An antibody Fv against a Rhizoctonia solani inhibitor I9 domain protein

The target is an inhibitor I9 domain-containing protein from the fungus Rhizoctonia solani, possibly just one domain of it. Its sequence is: MARPPQATPTNLAAFIPCLSGTGIPNSYLVKLKASANLDQHLVSVQAQYHNDSPPFVLQYKFNPDLINGYSASMGQSVLKRLQKRSDVEAIYQTCK

The site covers two helical stretches, Q40 to Q48 and Q76 to K84, the loops following each, and a loop near the N-terminus. K80, R81, K84 and R85 make one side basic.

The starting Fv is: VH: EVQLVQSGAEVKKPGASVKVSCKASGYTFIYFDIYWVRQAPGQGLEWIGEIMPENGSTNFNEKFKSRATLTVDTSTSTAYLELSSLRSEDTAVYYCARDPSNDYWGQGTLVTVSS VL: DIQMTQSPSSLSASVGDRVTITCKASQNIFDSLAWFQQKPGKAPKGLIRSASTLESGVPSRFSGSGSGTDFTLTISSLQPEDFATYYCQQDYSDETTFGQGTKVEIK

The predicted pose of the binder on its target:
């Protein structure tokens, strides 16, 4: 039995802006789902976006046992592509 | 050189299924997503869906979700689109493309559905 | 899903003309818009991603602008090889959609 199409589902990972009111432009913390493979994620994202403007640049990789995620600089279009990935849970803008 | 080479034209009857292949070469297959687009004669582009070869995750246009299956075989660097319960309005050229660079498309596969 | 509406549906212009094509999204898509060129009998070719970033090898006469809901593709000096149909595409939502296309004919 065919399901009628959904009107406007949007399934983006949450984006949380800097709550102190001063965010660092193009600087983000990316939290992956607990089950996601951080190293595999980073290899594919770096391959996809290293030539973008501004480029995707890994800044710091967290210990996966504490937080499965990393910090990186990137442009807004890369941010949106990351928000659409099934392995990304949330993205936070870093604060000054 | 990056290439996406698709399987040849198909002629099908209504109610049948078709499976189109897209063989990738010249790059590391699992690092880039593959999306599928079709174009009916004289019409515009219609996105069907996409697949992430690294983990098999898919997103679909709701119009196709019940009839389309996207798969990959990482050992052969090949992506597949299967469309079932074909109708005459499914007659189109089907393209695969590498996301997100948008620079690399397959040559297209004509699928004709006629009684 | 997000509807993408292009204007005009078709146009005719002379070599050397400045051509603009617009694309309007039914909701805010930020800068998640791409432009494609398709020549008769060929697969589409990406021109612009992220609203304004030219793809590799695309001539500098092509440019993209806009954000939010209103986007423009501009060809600053039309060349004979620019005869084609142009499509916009949003990649903001899970369901990517294309505009209906704009056919550019050279006089």
């Amino acid at each position: 039995m065919a399901r009628p199409p959904q009107a406007t589902p949007t399934n983006l990972a949450a984006f949380i802006p800097c709550l102190s009111g001063t965010g660092i432009p193009n600087s983000y913390l990316v939290k992956l789902k607990a089950s996601a493979n951080l190293d595999q994620h980073l290899v594919s994202v770096q391959a996809q976006y290293h030539n973008d403007s501004p480029p995707f640049v890994l800044q710091y990789k967290f210990n996966p046992d504490l937080i499965n995620g990393y910090s990186a600089s990137m442009g807004q279009s890369v941010l949106k592509r990351l928000q659409k990935r099934s392995d990304v849970e949330a993205i936070y803008q870093t604060c000054k | 050189e990056v290439q996406l080479v698709q399987s040849g034209a198909e002629v099908k009857k209504p109610g049948a299924s078709v499976k189109v292949s897209c063989k990738a070469s010249g790059y590391t297959f699992i690092y880039f997503d593959i999306y599928w687009v079709r174009q009916a004669p004289g019409q515009g582009l219609e996105w069907i869906g996409e697949i992430m070869p690294e983990n098999g995750s898919t997103n679909f246009n709701e119009k196709f979700k019940s009839r389309a299956t996207l798969t990959v075989d990482t050992s052969t660097s090949t992506a597949y689109l299967e469309l079932s319960s074909l109708r005459s309005e499914d007659t189109a050229v089907y393209y695969c493309a590498r996301d997100p660079s948008n620079d690399y498309w397959g040559q297209g596969t004509l699928v004709t559905v006629s009684s | 899903d997000i509807q993408m509406t292009q204007s005009p549906s078709s146009l005719s212009a002379s070599v050397g003309d400045r051509v603009t094509i617009t694309c309007k999204a039914s909701q805010n898509i930020f800068d998640s818009l791409a432009w494609f060129q398709q020549k008769p009998g060929k697969a589409p070719k990406g021109l612009i991603r992220s609203a304004s970033t030219l793809e590799s090898g695309v001539p500098s006469r092509f440019s993209g602008s806009g954000s939010g809901t209103d986007f423009t593709l501009t060809i600053s000096s039309l060349q004979p090889e620019d005869f084609a149909t142009y499509y916009c595409q949003q990649d903001y939502s899970d369901e990517t959609t294309f505009g209906q296309g704009t056919k550019v004919e050279i006089k």

Numbering is sequential along each chain. Binder residues are marked VH or VL, and unmarked residues are the target's. All structures and effects on binding here come from prediction, not laboratory testing. Each step modifies the reference, the best design so far, and is compared with it.

The first step is VH M52E/VL S32V. VH M52, in CDR-H2, rests against R85, and VL S32, in CDR-L1, grazes K80. The variant is expected to be a weaker binder. Glutamate might seem a natural partner for arginine, but no reliable pose emerges to show what either new residue does.

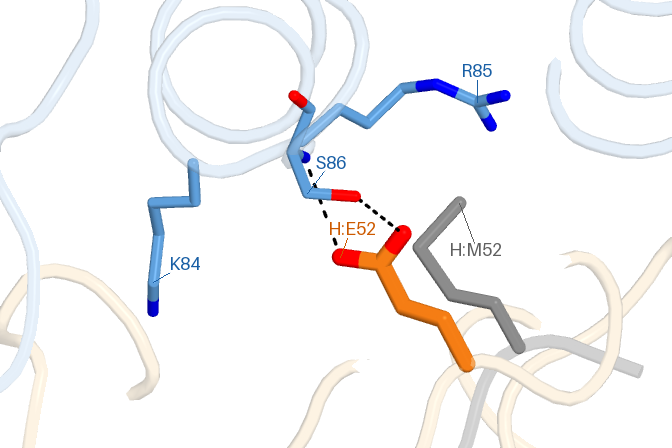
VH M52E beside K84, R85 and S86, with the old side chain gray, the new one orange and the target blue. In every panel, a dashed line is a polar contact in that particular model; some don't hold up in repeat predictions, and the text doesn't count them.

Next comes VH M52E/P100A, pairing the same replacement at the R85 contact with a change to the CDR-H3 proline lying against Q48 and Y49. The predicted effect is negative, and the pose is again uncertain. Suspicion falls on the shared glutamate, though it has not been tried alone.

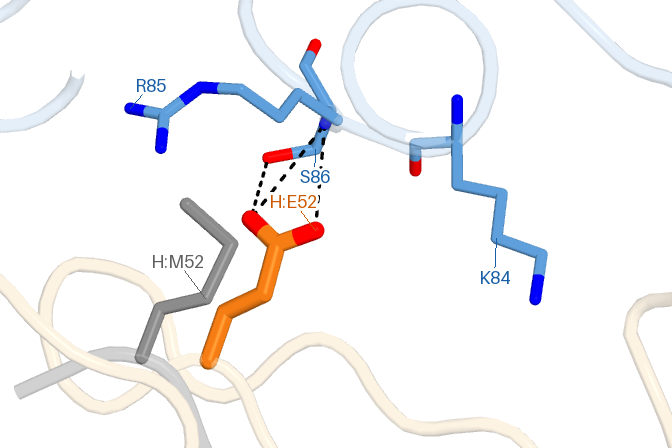
VH M52E with K84, R85 and S86.

In VH E54H/VL S93N, the CDR-H2 glutamate being replaced forms a salt bridge with R85 but sits near the like-charged D87. The CDR-L3 serine hydrogen-bonds to K84 through its backbone. The pair is computed to be unfavorable, with no dependable pose. Losing the salt bridge may cost more than relieving the repulsion saves.

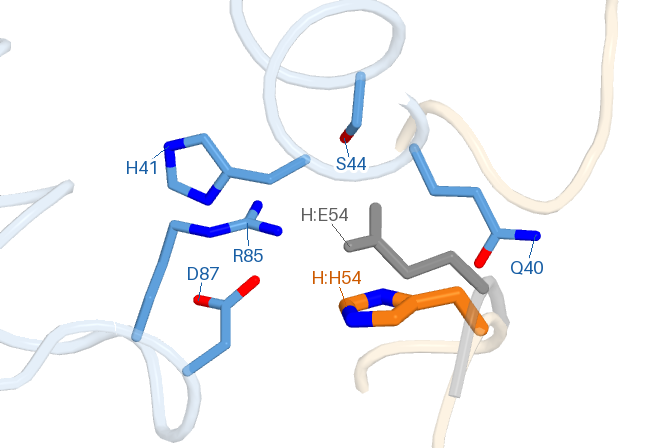
VH E54H among Q40, S44, R85 and D87.

VH F32S/VL R49W replaces a CDR-H1 ring that covers A47 and Q48, and a framework arginine paired with D52. A much weaker binder is expected, and its placement is unclear. Serine is probably too small to cover the helix, and tryptophan cannot supply the charge.

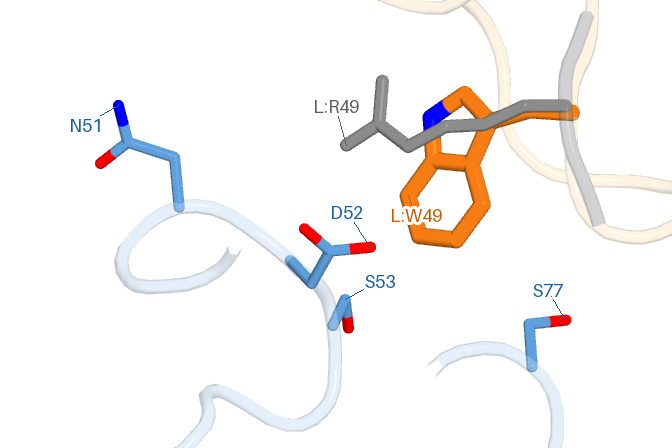
VL R49W near D52 and S53, with the variant laid onto the earlier pose.

VH P100A/VL S32V/VL D94E revisits the proline on Q48 and Y49 and the serine near K80, and lengthens a CDR-L3 aspartate that only skims T10, N11 and K84. The predicted effect is strongly positive, and this becomes the reference. VL E94 hydrogen-bonds to N11 and lies against N11 and L12, while VL V32 settles on Q76 and S77. VH A100 makes little contact, but new hydrogen bonds join VH D33 to Q48, VH N59 to K84 and VH D99 to Y49. Longer reach and a more relaxed CDR-H3 are plausible contributors, although the credit cannot be divided.

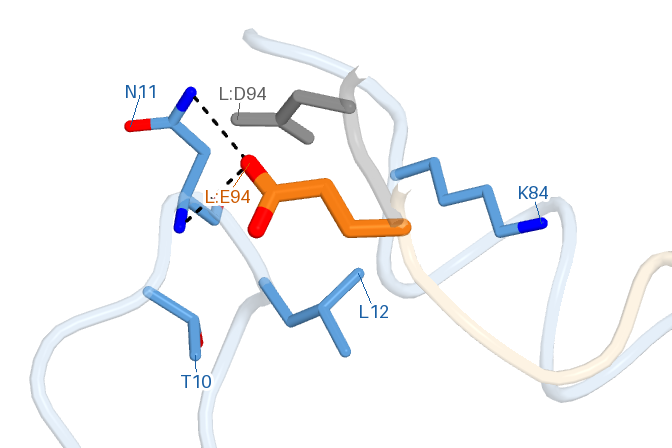
VL D94E with T10, N11, L12 and K84.

The next step is VH Y31P/M52E. VH Y31, in CDR-H1, sits on V43 and S44 and makes backbone hydrogen bonds to S44 and Q48, while VH M52 still meets R85. This is computed to be highly unfavorable, and no convincing pose results. Proline lacks both the aromatic surface and a backbone NH, which may loosen the hold on the helix.

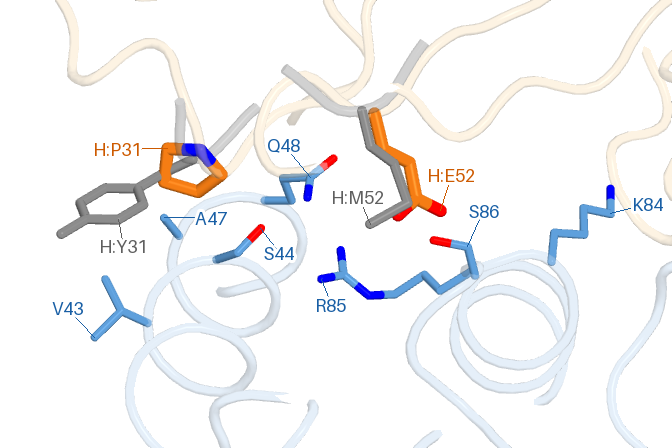
VH Y31P/M52E near V43, S44, Q48 and R85, with the variant laid onto the earlier pose.

VH F32Y/VL D31Y/VL T53H enlarges the ring on A47 and Q48, a CDR-L1 aspartate at the edge of Q76 and S77, and a CDR-L2 threonine against S53. The variant is expected to be a far weaker binder. Crowding is possible, but without a trustworthy pose the cause stays open.

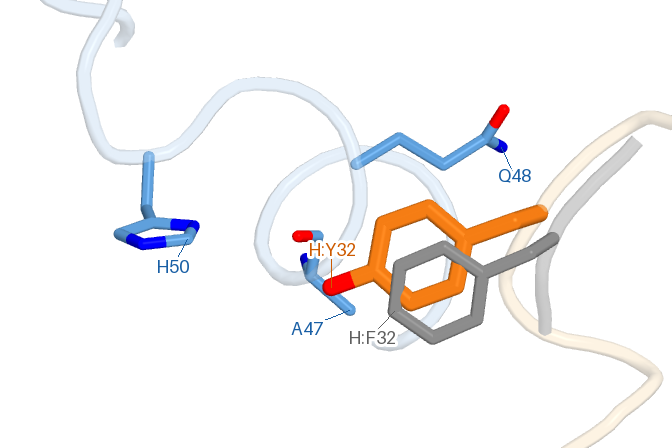
VH F32Y by A47, Q48 and H50, with the variant laid onto the earlier pose.

VH Y31F/VH A100K/VL V32I alters the tyrosine on V43 and S44, the alanine brushing Q48 and the valine on Q76 and S77. The predicted effect is strongly negative. VH F31 and VL I32 keep most of the old contacts, but VH K100 presses a positive charge against R81, and the recently gained bonds from VH D33, N59 and D99 disappear. Repulsion is the likeliest explanation.

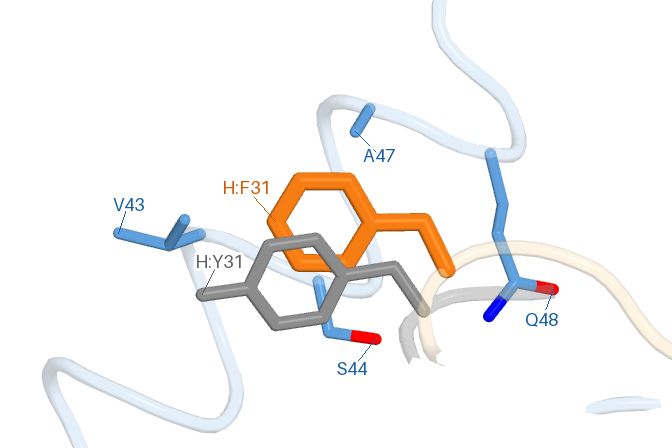
VH Y31F with V43, S44, A47 and Q48, the old binder laid onto the new pose.

In VH E54S/S101N/N102H, the glutamate starts out touching Q40 and paired with R85. VH S101, in CDR-H3, hydrogen-bonds to D52 and the Q48 backbone and rests on N51, whereas VH N102 has no stable contact. The combination is computed to be very unfavorable. VH S54 and H102 make no lasting contact, VH N101 only grazes Q48 and D52, and VH D99 loses Y49 and R81. The larger asparagine may not fit where serine did, compounding the loss at R85.

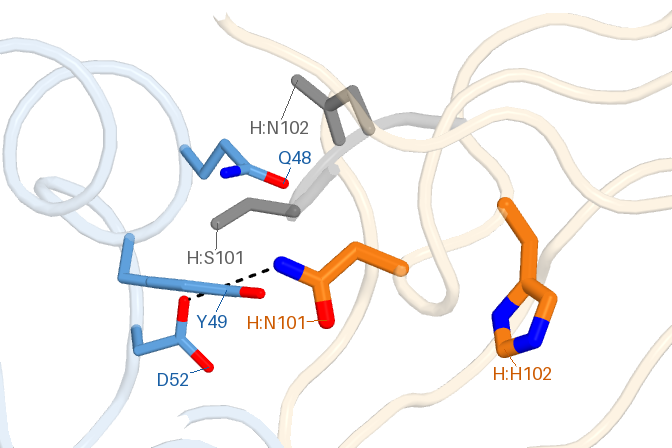
VH S101N/N102H near Q48, Y49 and D52, the old binder laid onto the new pose.

VH M52E/VL T96L changes the methionine on R85 and a CDR-L3 threonine just touching K84. A much weaker binder is expected. VH E52 hydrogen-bonds to the side chain and backbone of S86 instead of pairing with R85. VH S57 loses its own bond to S86, VH N59 releases K84, and VL L96 has no steady partner. These exchanges do not clearly explain so large a drop.

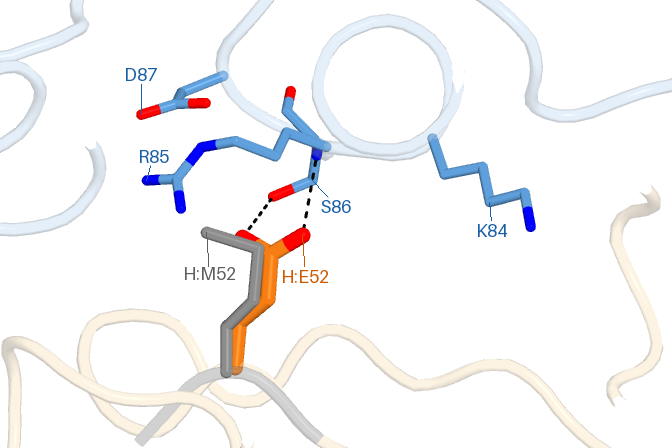
VH M52E next to R85, S86 and D87.

VH I30T/Y31P takes on two CDR-H1 neighbors, an isoleucine skimming Q40 and the tyrosine on V43 and S44. The predicted effect is large and negative. VH T30 loses contact, and VH P31 holds S44 but neither V43 nor Q48. At N11, a bond from VH N59 replaces one from VL E94. Reduced coverage of the helix is a likely cause.

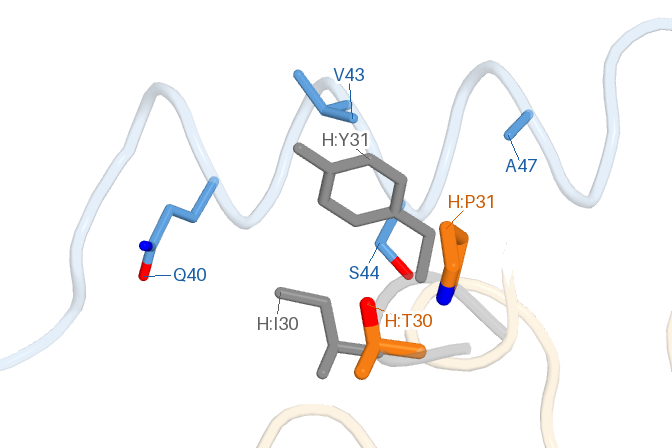
VH I30T/Y31P with Q40, V43, S44 and A47.

VH D33N/VL D91K/VL Y92K involves the basic helix. VH D33 pairs with R81 and bonds to Q48 through its backbone; in CDR-L3, VL D91 pairs with R81 and K84, and VL Y92 lies on K80. The variant is expected to be a far weaker binder and has no reliable pose. Removing two acids and adding two lysines presumably turns attraction into repulsion.

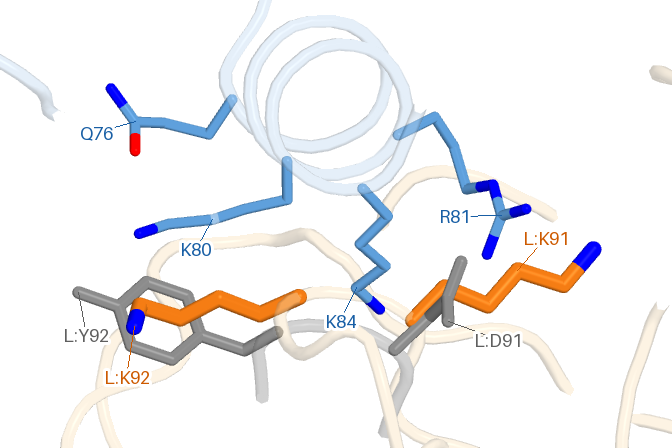
VL D91K/Y92K facing K80, R81 and K84, with the variant laid onto the earlier pose.

VH M52E/D99L replaces the methionine on R85 and a CDR-H3 aspartate that bonds to Y49 and pairs with R81. This is computed to be favorable and becomes the reference. VH E52 again takes over S86 from VH S57. VH L99 has no stable contact, but VH Y35 now touches and hydrogen-bonds to R81, and VH E54 is no longer close to D87. Since much the same happened at S86 alongside VL T96L, the value of VH E52 seems to depend on its company. Perhaps dropping one acid makes another easier to accommodate.

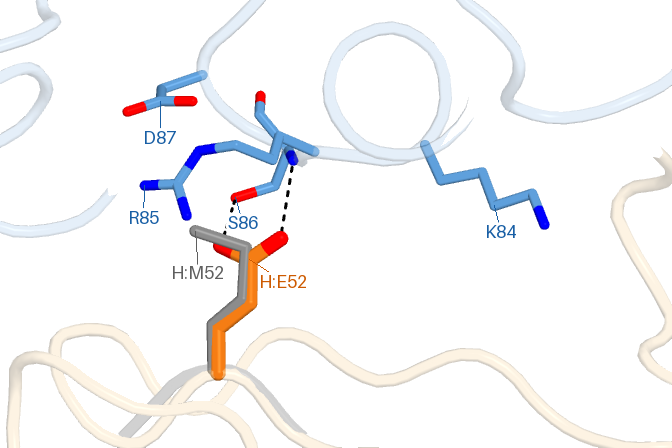
VH M52E with K84, R85, S86 and D87.

The following step, VH N59S/VL Y92P, changes a CDR-H2 asparagine now only brushing N11 and K84, and the tyrosine on K80. The predicted effect is sharply negative. VL P92 hardly reaches K80, although VL F30 now meets it. VH E50 switches its salt bridge from R81 to K84, and VH S101 loses a bond to N51. The tyrosine ring may be needed to cover the lysine's aliphatic stem.

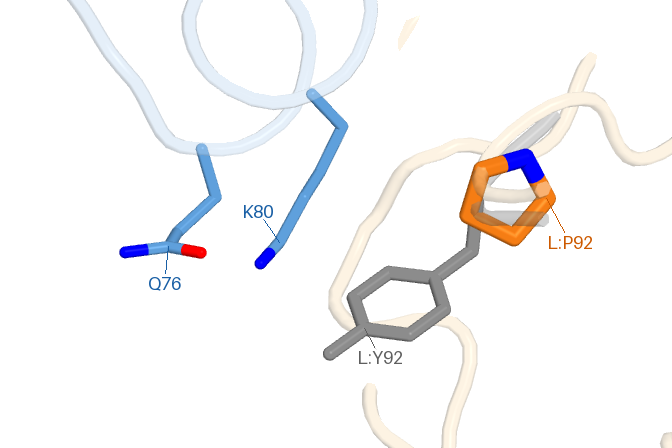
VL Y92P beside Q76 and K80.

VH Y31R/VL Y92R puts arginine in place of the tyrosine on V43 and S44 and the one on K80. A much weaker binder is expected, with its pose unresolved. Both rings are gone, and a positive charge beside K80 is probably unwelcome.

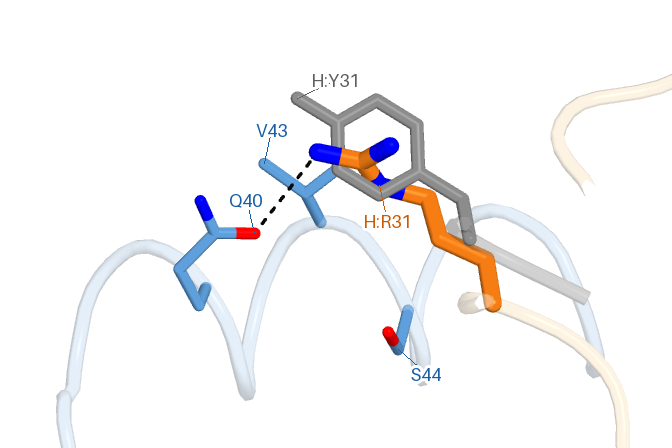
VH Y31R near Q40, V43 and S44.

VL D91Q/Y92G replaces the aspartate bridging R81 and K84 and its neighbor on K80. The pair is computed to be highly unfavorable. VL Q91 keeps the backbone bond to K84 but neither salt bridge, and VL G92 scarcely meets K80, where VL F30 again fills in. No positive charge is added here, so losing the acid and the ring appears damaging enough.

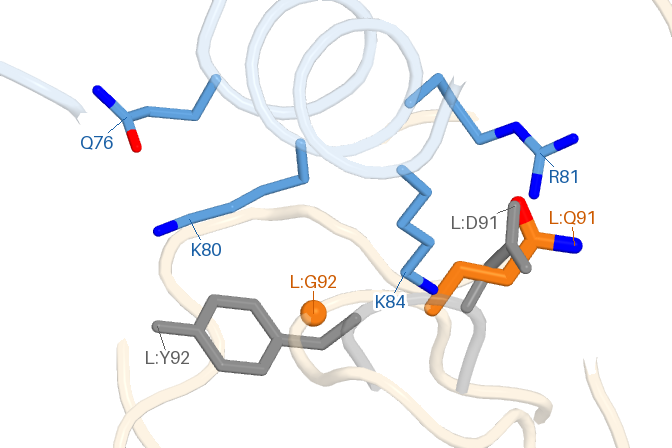
VL D91Q/Y92G with Q76, K80, R81 and K84.

VH N55S/D103S shortens a CDR-H2 asparagine hydrogen-bonded to S86 and neutralizes a CDR-H3 aspartate with no stable contact. The variant is expected to be a stronger binder and becomes the reference. VH S55 keeps the bond, VH E52 now nestles against R85 and S86, and VH D33 regains R81, while VH Y35 and E54 lose some packing. The smaller residue may let CDR-H2 sit closer. VH S103 stays out of contact, so any contribution from it would be indirect.

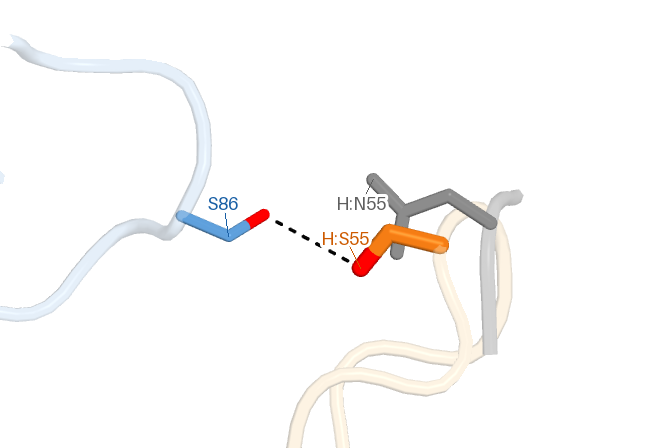
VH N55S and S86.

VH S55L/S57A/N102D changes the serine bonded to S86, another skimming S86, and an asparagine at the fringe of H50. The predicted effect is roughly neutral, and the reference stays. VH L55 gives up the hydrogen bond, and all three new residues make only glancing contact, suggesting a tolerant rim.

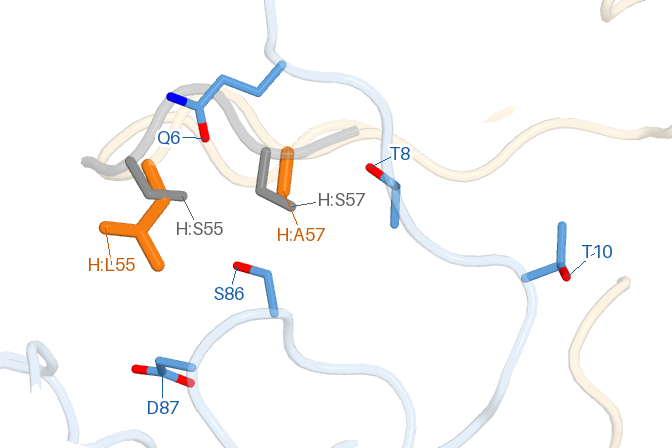
VH S55L/S57A near T8, T10, S86 and D87.

The best design overall carries VH M52E/N55S/D99L/P100A/D103S and VL S32V/D94E. It has a confidently modelled interface and is expected to be a much stronger binder than the start. Its sequence is: VH: EVQLVQSGAEVKKPGASVKVSCKASGYTFIYFDIYWVRQAPGQGLEWIGEIEPESGSTNFNEKFKSRATLTVDTSTSTAYLELSSLRSEDTAVYYCARLASNSYWGQGTLVTVSS VL: DIQMTQSPSSLSASVGDRVTITCKASQNIFDVLAWFQQKPGKAPKGLIRSASTLESGVPSRFSGSGSGTDFTLTISSLQPEDFATYYCQQDYSEETTFGQGTKVEIK

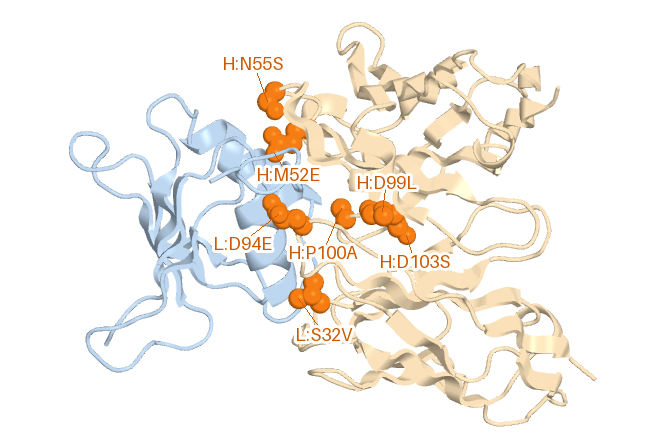
The final complex, with the target pale blue, the binder pale orange and side chains that differ from the start as orange spheres.

Because substitutions always came in groups, preferences at single positions are inferences. At the basic helix, the predictions favor acids and aromatic rings: VL D91 on R81 and K84, VH D33, E50 and Y35 around R81, and VL Y92 over K80. On the other helix they favor the rings of VH Y31 and F32 across V43, S44, A47 and Q48. In CDR-H3 they favor a small VH A100 and a serine at VH 101 bonding along Q48 to D52, with VL R49 also pairing with D52.

Around the edges, the favored designs have valine at VL 32 against Q76 and S77, glutamate at VL 94 reaching L12, and VH E54 retained. Glutamate at VH 52 bonds to S86 but features in a predicted gain only together with VH D99L, which also shows that not every salt bridge to R81 is needed. VH 55, 57 and 102 appear to allow some freedom. The predictions argue against positive charges facing K80, R81 or K84, against removing the rings at VH 31, VH 32 and VL 92, and against enlarging VH S101.